Biochemist: The target is the phosphocarrier protein HPr from Eubacteriales. The site mixes greasy leucines and a methionine with serines and charged arginines. How does a binder cover the nonpolar parts while satisfying the polar groups between them?

Target: MVSRCATVAHPQGLHMRPAQILVNAMGKYPCEVTILTEGRQINGKSILSVLSACIRQGSEIEIRCSGEEEQAALEEAAALI

Starting minibinder: SRRARFRRLAERVADRLIREGEIDLEAIRRNEAAFTERQMQRALRYFGDRDPEEQMEFQSIFAQVVEERLQ

This is the structural model for those sequences.
Amino acid sequence: MVSRCATVAHPQGLHMRPAQILVNAMGKYPCEVTILTEGRQINGKSILSVLSACIRQGSEIEIRCSGEEEQAALEEAAALI
Amino acid sequence: SRRARFRRLAERVADRLIREGEIDLEAIRRNEAAFTERQMQRALRYFGDRDPEEQMEFQSIFAQVVEERLQ
């Protein structure tokens, strides 16, 4: 398991378009991808879970990847925030 | 309240889109489809042209409603 903290840079947060890009990218990896924010654990491979969290610009999140290809998934997820 | 009004609209729109077949809950449950940007854009057309913060809030509430319908 690897993790990294990141600050959401998208001007309108992880709204539908950047959320979809992130979720699609994470779907290519076999590892589990979890986003932690404000005490919630969000499935980073579920577009509905990501949107439900209402992650705004400037939010601090932790991206946690666990399993095969976990480091590559983490690096790509962090780049897409 | 604003959240309550958005919630009521999100519920009506979600139920309409499910009834019309635009959102196929069974396919999503079976991992045969995923919720899409097109479906959210359809929902946002009922919400209207609002400021970005309100659109973000509605998107979140709409996603929550769809998740509840999946259970």

Structural biologist: It starts out leaning mostly on its fourth helix, helped by the third helix and a loop. The structures and all effects on binding are computed judgments of the interface, not measurements. Each design is compared with the parent, the best one so far.

Biochemist: Is Q59R in the binder something I'd regret ordering, binding-wise?

Structural biologist: Probably; predicted binding gets far worse. Q59, on helix 4, hydrogen-bonds to the backbone of the target's M16. With arginine, the binder has no reliable modelled placement. A longer, positive side chain may fit poorly so near the target's R17.

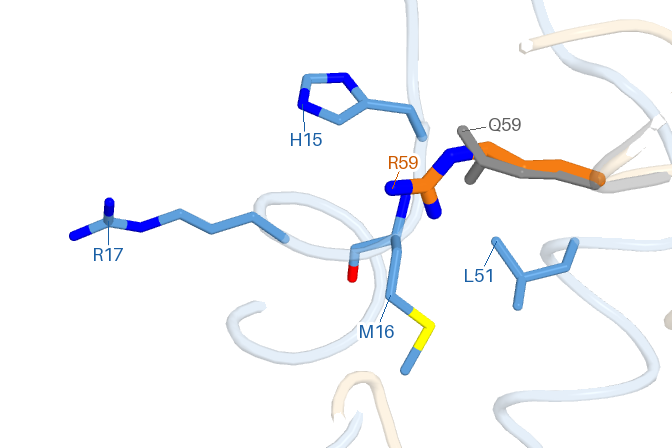
Q59R laid onto the parent's pose, with the old side chain gray, the new one orange and the target's H15, M16, R17 and L51 blue. Throughout, dashed lines are the polar contacts of just the one model drawn; the text goes by what most predictions agree on, which may be fewer bonds.

Biochemist: Before I put L70V on the order sheet, does it hurt binding?

Structural biologist: No, it's predicted to be essentially neutral. L70, near the end of helix 4, only grazes the target's L48, so little seems lost when valine makes no consistent contact. The binder's F35 picks up the target's L51, but the parent stays.

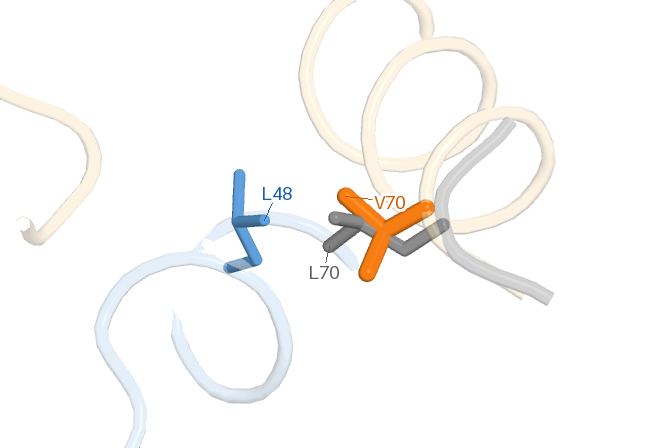
L70V beside the target's L48.

Biochemist: What's the verdict on Q64E?

Structural biologist: Unfavourable, with weaker predicted binding. Both side chains lie against the target's S52, but only glutamine hydrogen-bonds to its backbone. Glutamate has no amide hydrogen to donate to a carbonyl, which probably explains the loss.

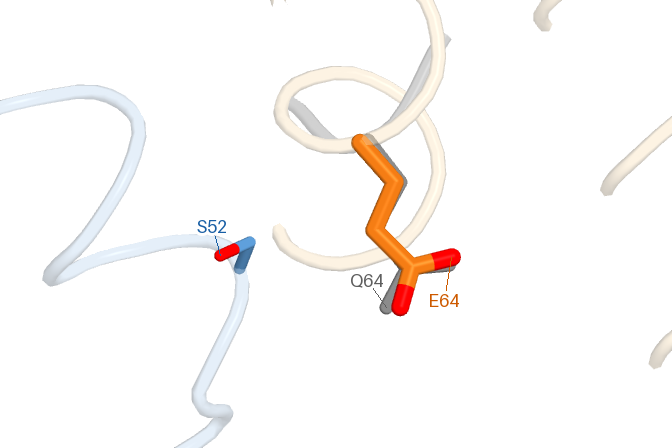
Q64E beside the target's S52.

Biochemist: Would I regret ordering A63E?

Structural biologist: Probably; binding is expected to get much worse. The binder's A63 nestles against the target's L48, L51 and S52, whereas the glutamate design finds no convincing arrangement. I infer that this tight, largely nonpolar spot takes extra bulk and buried charge badly.

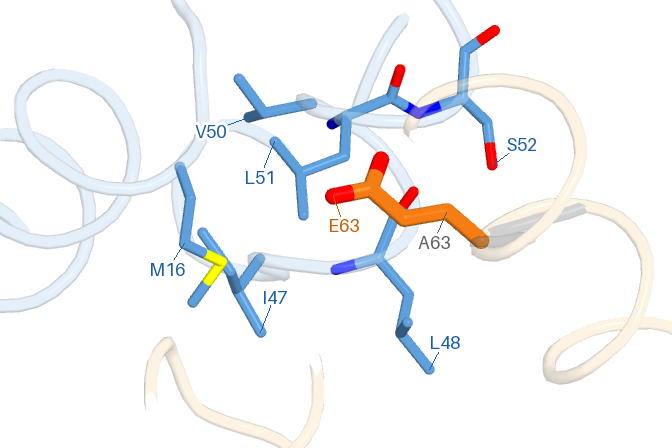
A63E laid onto the parent's pose, among target residues including L48, L51 and S52.

Biochemist: Before E37F goes on the sheet, does it hurt binding?

Structural biologist: Yes, predicted binding suffers. E37, on helix 3, touches the target's M16. Phenylalanine keeps that contact and adds the target's Q20, while the binder's M40 and L44 gain the target's L51 and M16, respectively. Those gains don't explain the decline.

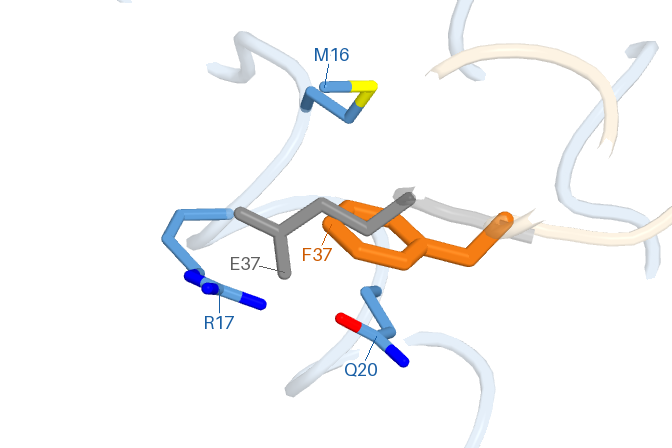
E37F near the target's M16, R17 and Q20.

Biochemist: What's the verdict on A63W?

Structural biologist: Strongly unfavourable in the prediction. Alanine's snug fit against the target's L48, L51 and S52 gives way to a complex that can't be modelled with confidence. Tryptophan is uncharged, so taken with glutamate, it suggests that size is the shared problem.

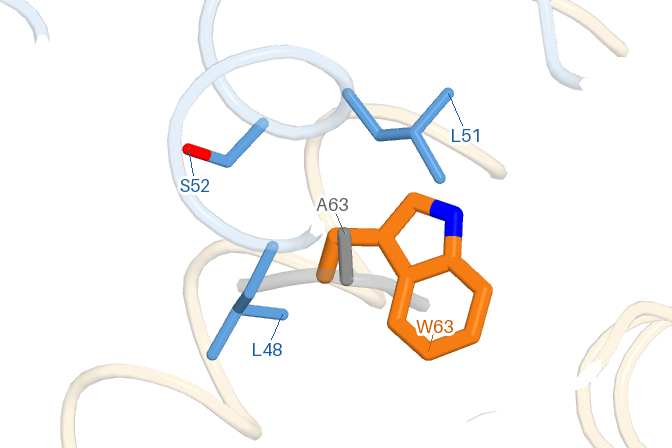
A63W with the target's L48, L51 and S52.

Biochemist: Is V66I a swap I'd regret?

Structural biologist: No, it improves predicted binding, and this design becomes the parent. Valine and isoleucine both rest against the target's L48 from helix 4. The partner is unchanged, but the additional carbon plausibly covers that leucine more fully.

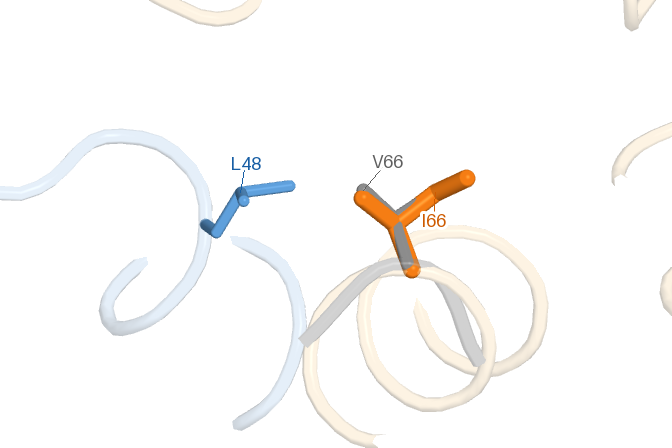
V66I beside the target's L48.

Biochemist: Before I order Q59S, does it hurt binding?

Structural biologist: Yes, modelled binding suffers. The hydrogen bond to the backbone of the target's M16 disappears, and serine makes no lasting contact. It can form hydrogen bonds, but presumably lacks glutamine's reach.

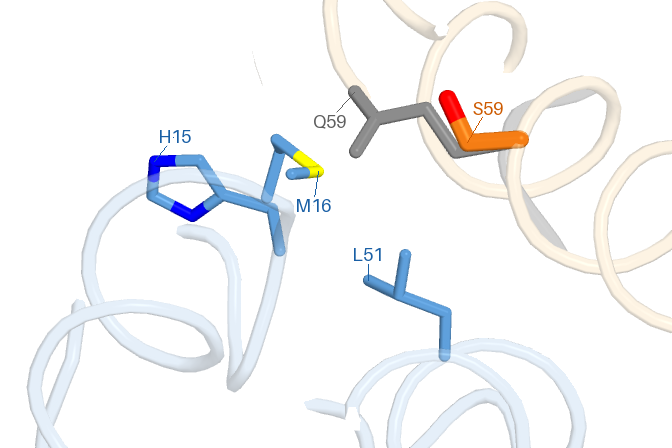
Q59S near the target's H15, M16 and L51.

Biochemist: Your verdict on T36S?

Structural biologist: Neutral. Predicted binding is about the same, so the parent stays. Either side chain at this loop position just skims the target's M16 and Q20, suggesting that threonine's methyl does little. The binder's E37 gains a salt bridge to the target's R17, without evident benefit.

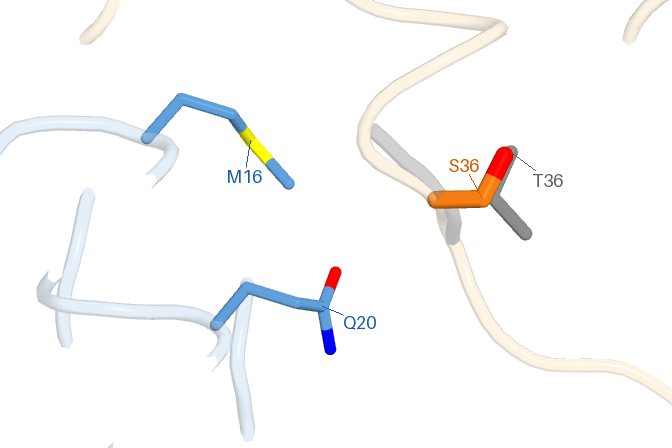
T36S near the target's M16 and Q20.

Biochemist: Would I regret I66H?

Structural biologist: Probably; computed binding gets far worse. Histidine still touches the target's L48, as isoleucine does. A flat, polar ring is likely a poor match for a leucine, and may leave its nitrogens short of hydrogen-bond partners.

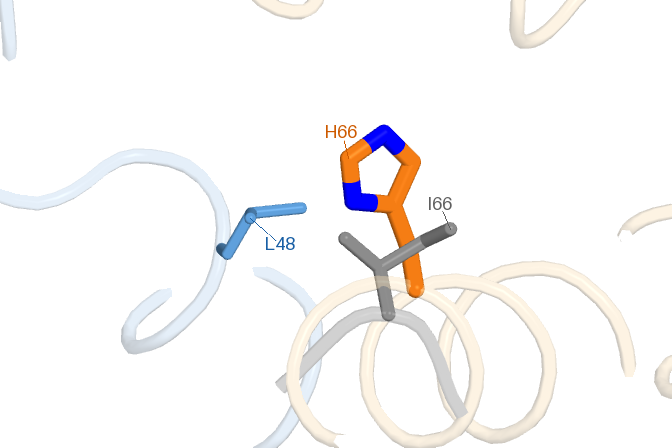
I66H beside the target's L48.

Biochemist: Before I add P52K to the order, does it hurt binding?

Structural biologist: Yes, binding is predicted to suffer. Proline and lysine both touch the target's Q12, so the contacts offer no explanation. Proline may help set the start of helix 4, or lysine's charge may be unwelcome near the target's R56.

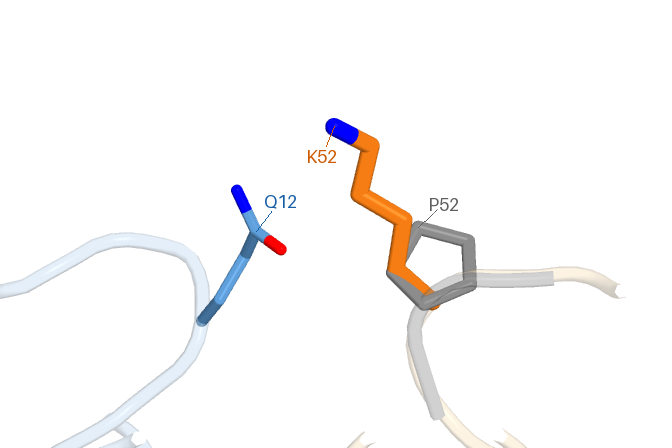
P52K beside the target's Q12.

Biochemist: What's the verdict on Q59R now that the parent carries I66?

Structural biologist: Very unfavourable, with much weaker predicted binding. Arginine again displaces the glutamine that bonds to the backbone of the target's M16, and the binder's placement again becomes uncertain. The improvement at position 66 doesn't compensate.

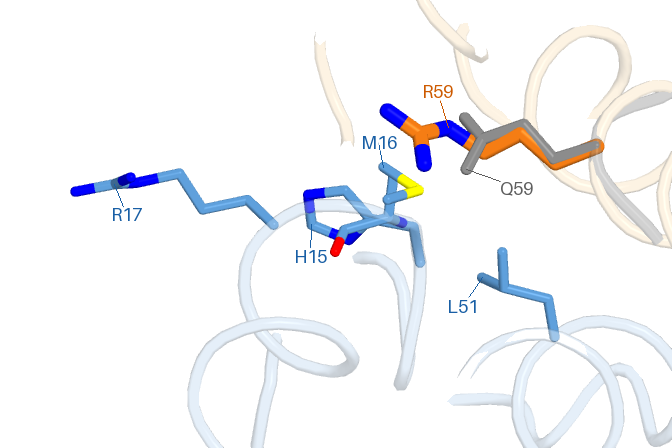
Q59R laid onto the parent's pose, near the target's H15, M16, R17 and L51.

Biochemist: Is E67L something I'd regret ordering?

Structural biologist: No, predicted binding improves, making this the new parent. E67 touches the target's L48 and hydrogen-bonds to its S49 and S52; leucine keeps only the L48 contact. In the binder's loop, F35 loses the target's I47, while E32 gains hydrogen bonds to the target's S46 and the backbone of its I47. Glutamate's bonds may not repay the cost of shedding water beside a leucine, though the loop's new contacts could also contribute.

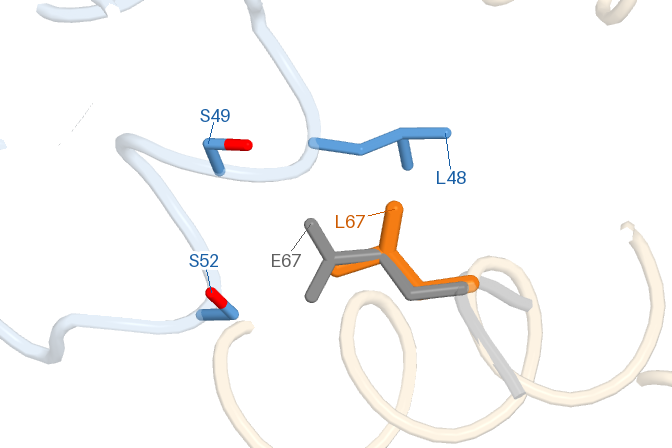
E67L near the target's L48, S49 and S52.

Biochemist: Before I put Q59K down, does it hurt binding?

Structural biologist: Yes, badly, by the prediction. Lysine loses the bond to the backbone of the target's M16 and finds no stable substitute. The binder's F35 and M40 also let go of that methionine, and its M56 loses the target's H15. With arginine and serine faring poorly too, glutamine's length and neutral amide both seem to matter.

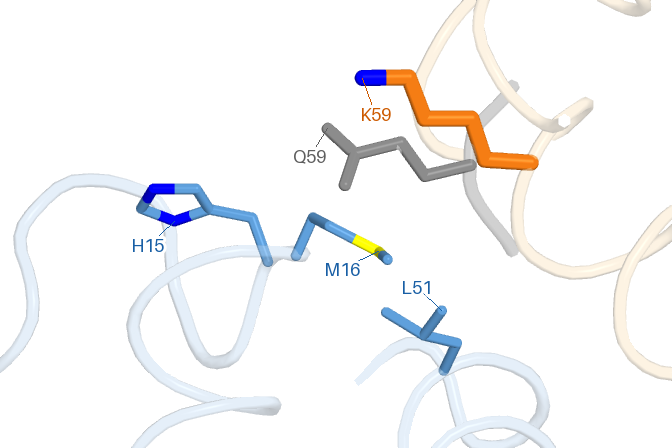
Q59K near the target's H15, M16 and L51.

Biochemist: What's the verdict on M56L?

Structural biologist: Favourable: predicted binding improves, and it becomes the parent. From helix 4, methionine touches the target's L14, H15, C54 and I55. Leucine keeps H15 and C54, trading the others for the target's R56. Its compact, less flexible shape may sit better between these loops.

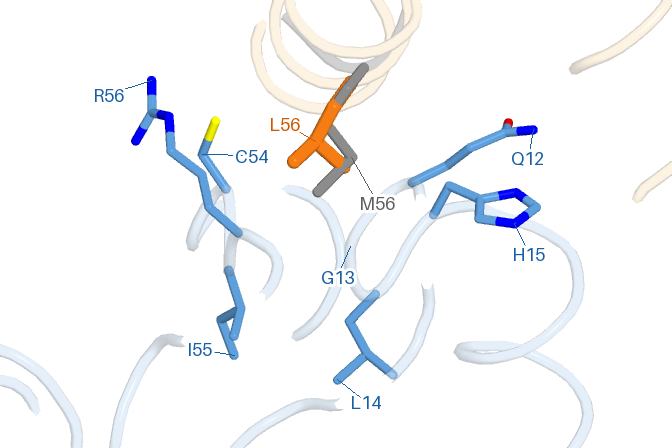
M56L among target residues including H15, C54 and R56.

Biochemist: Would I regret ordering I66L?

Structural biologist: Not really; predicted binding is about unchanged, and the parent keeps isoleucine. Both lie against the target's L48. Given valine and histidine, the preference appears to be for enough aliphatic bulk, however it branches.

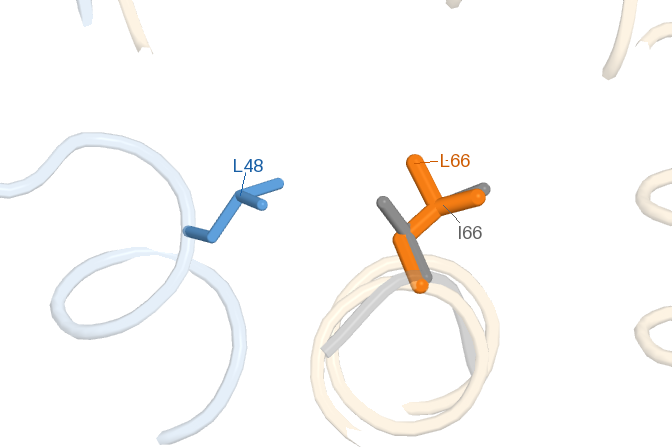
I66L beside the target's L48.

Biochemist: Before L56E goes on the sheet, does it hurt binding?

Structural biologist: Yes, predicted binding suffers severely. Glutamate touches the target's Q12 and forms a salt bridge with its R56, but gives up leucine's contacts with its H15 and C54. The binder's E53 also stops lying against that arginine. An ion pair apparently can't replace the nonpolar fit.

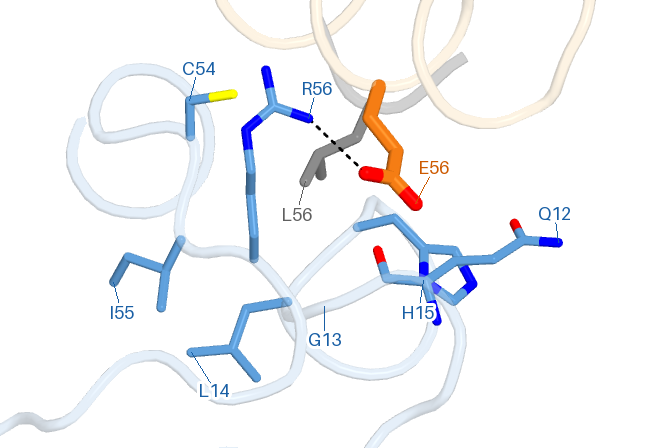
L56E among target residues including Q12, H15, C54 and R56.

Biochemist: Your verdict on E53I?

Structural biologist: Neutral. Modelled binding hardly moves, and the parent stays. E53 lies along the target's R56 and forms a salt bridge with it, while isoleucine only brushes it. That bridge seems to be worth little, perhaps because water competes for both charges.

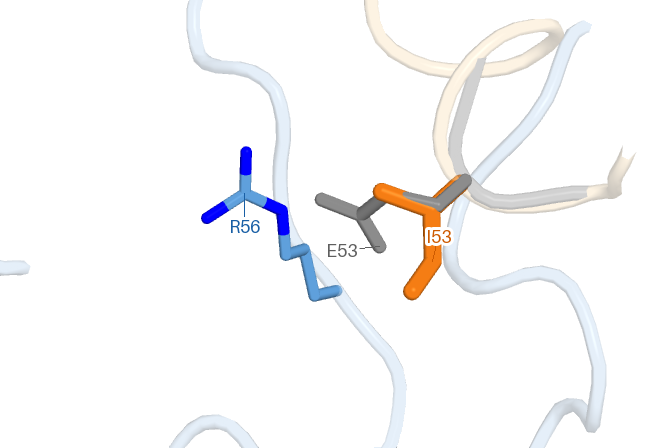
E53I beside the target's R56.

Biochemist: Is L56F one I'd regret?

Structural biologist: Probably; predicted binding gets worse. Phenylalanine keeps leucine's partners on the target, H15, C54 and R56, and adds G13 and I55. However, the binder's E53 loses its close fit against the target's R56, and its S60 no longer rests on the target's S52. The ring may be large enough to prop the helix away.

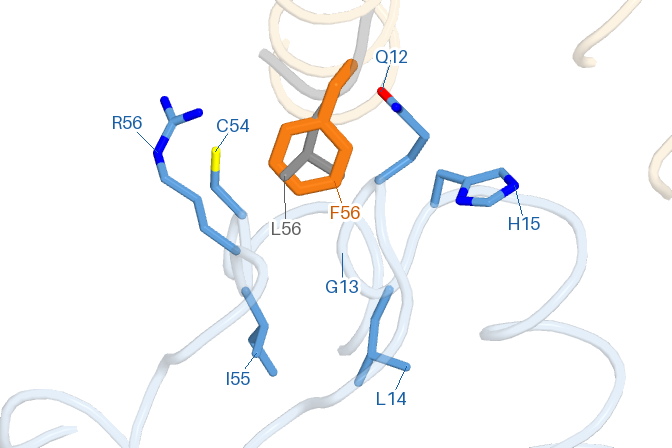
L56F among target residues including G13, H15, C54, I55 and R56.

Biochemist: Which design comes out best overall?

Structural biologist: The one carrying V66I, E67L and M56L. Its interface is confidently modelled, and its predicted binding is far better than the starting design's.

Final minibinder: SRRARFRRLAERVADRLIREGEIDLEAIRRNEAAFTERQMQRALRYFGDRDPEEQLEFQSIFAQVILERLQ

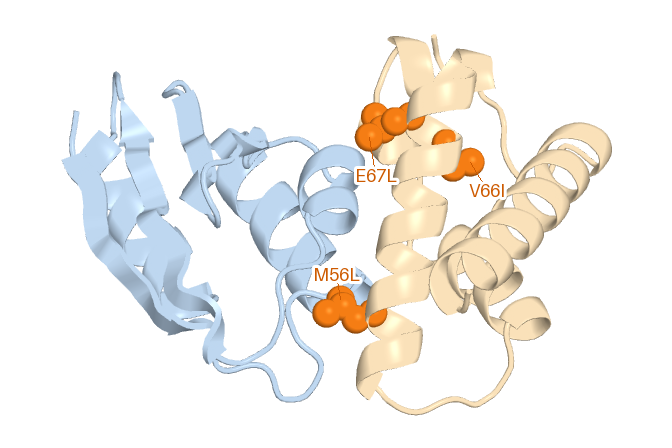
The whole final complex, with the target pale blue, the binder pale orange and the side chains that differ from the start as orange spheres.

Biochemist: So what does this target want from a binder?

Structural biologist: The predictions favor a closely fitted helix 4, with aliphatic side chains on the greasy patches and neutral amides reaching the target's backbone. Against the target's L48, they favor isoleucine or leucine at binder position 66 and leucine at 67. Position 56 does best with leucine against the target's H15, C54 and R56, and 63 with a small alanine against its L48, L51 and S52.

They also favor keeping the binder's Q59 and Q64, which bond to the backbone at the target's M16 and S52, respectively, along with the binder's P52 and E37. Its E32, F35, M40 and S60 make supporting contacts but are never swapped, so their preferences are unknown. Binder positions 36, 53 and 70 tolerate the swaps tried.

By these predictions, avoid bulk at 63, a positive or short side chain at 59, glutamate at 56 or 64, histidine at 66, lysine at 52, and phenylalanine at 37 or 56. Added contacts and salt bridges are no guarantee of better predicted binding; size and polarity have to suit the spot.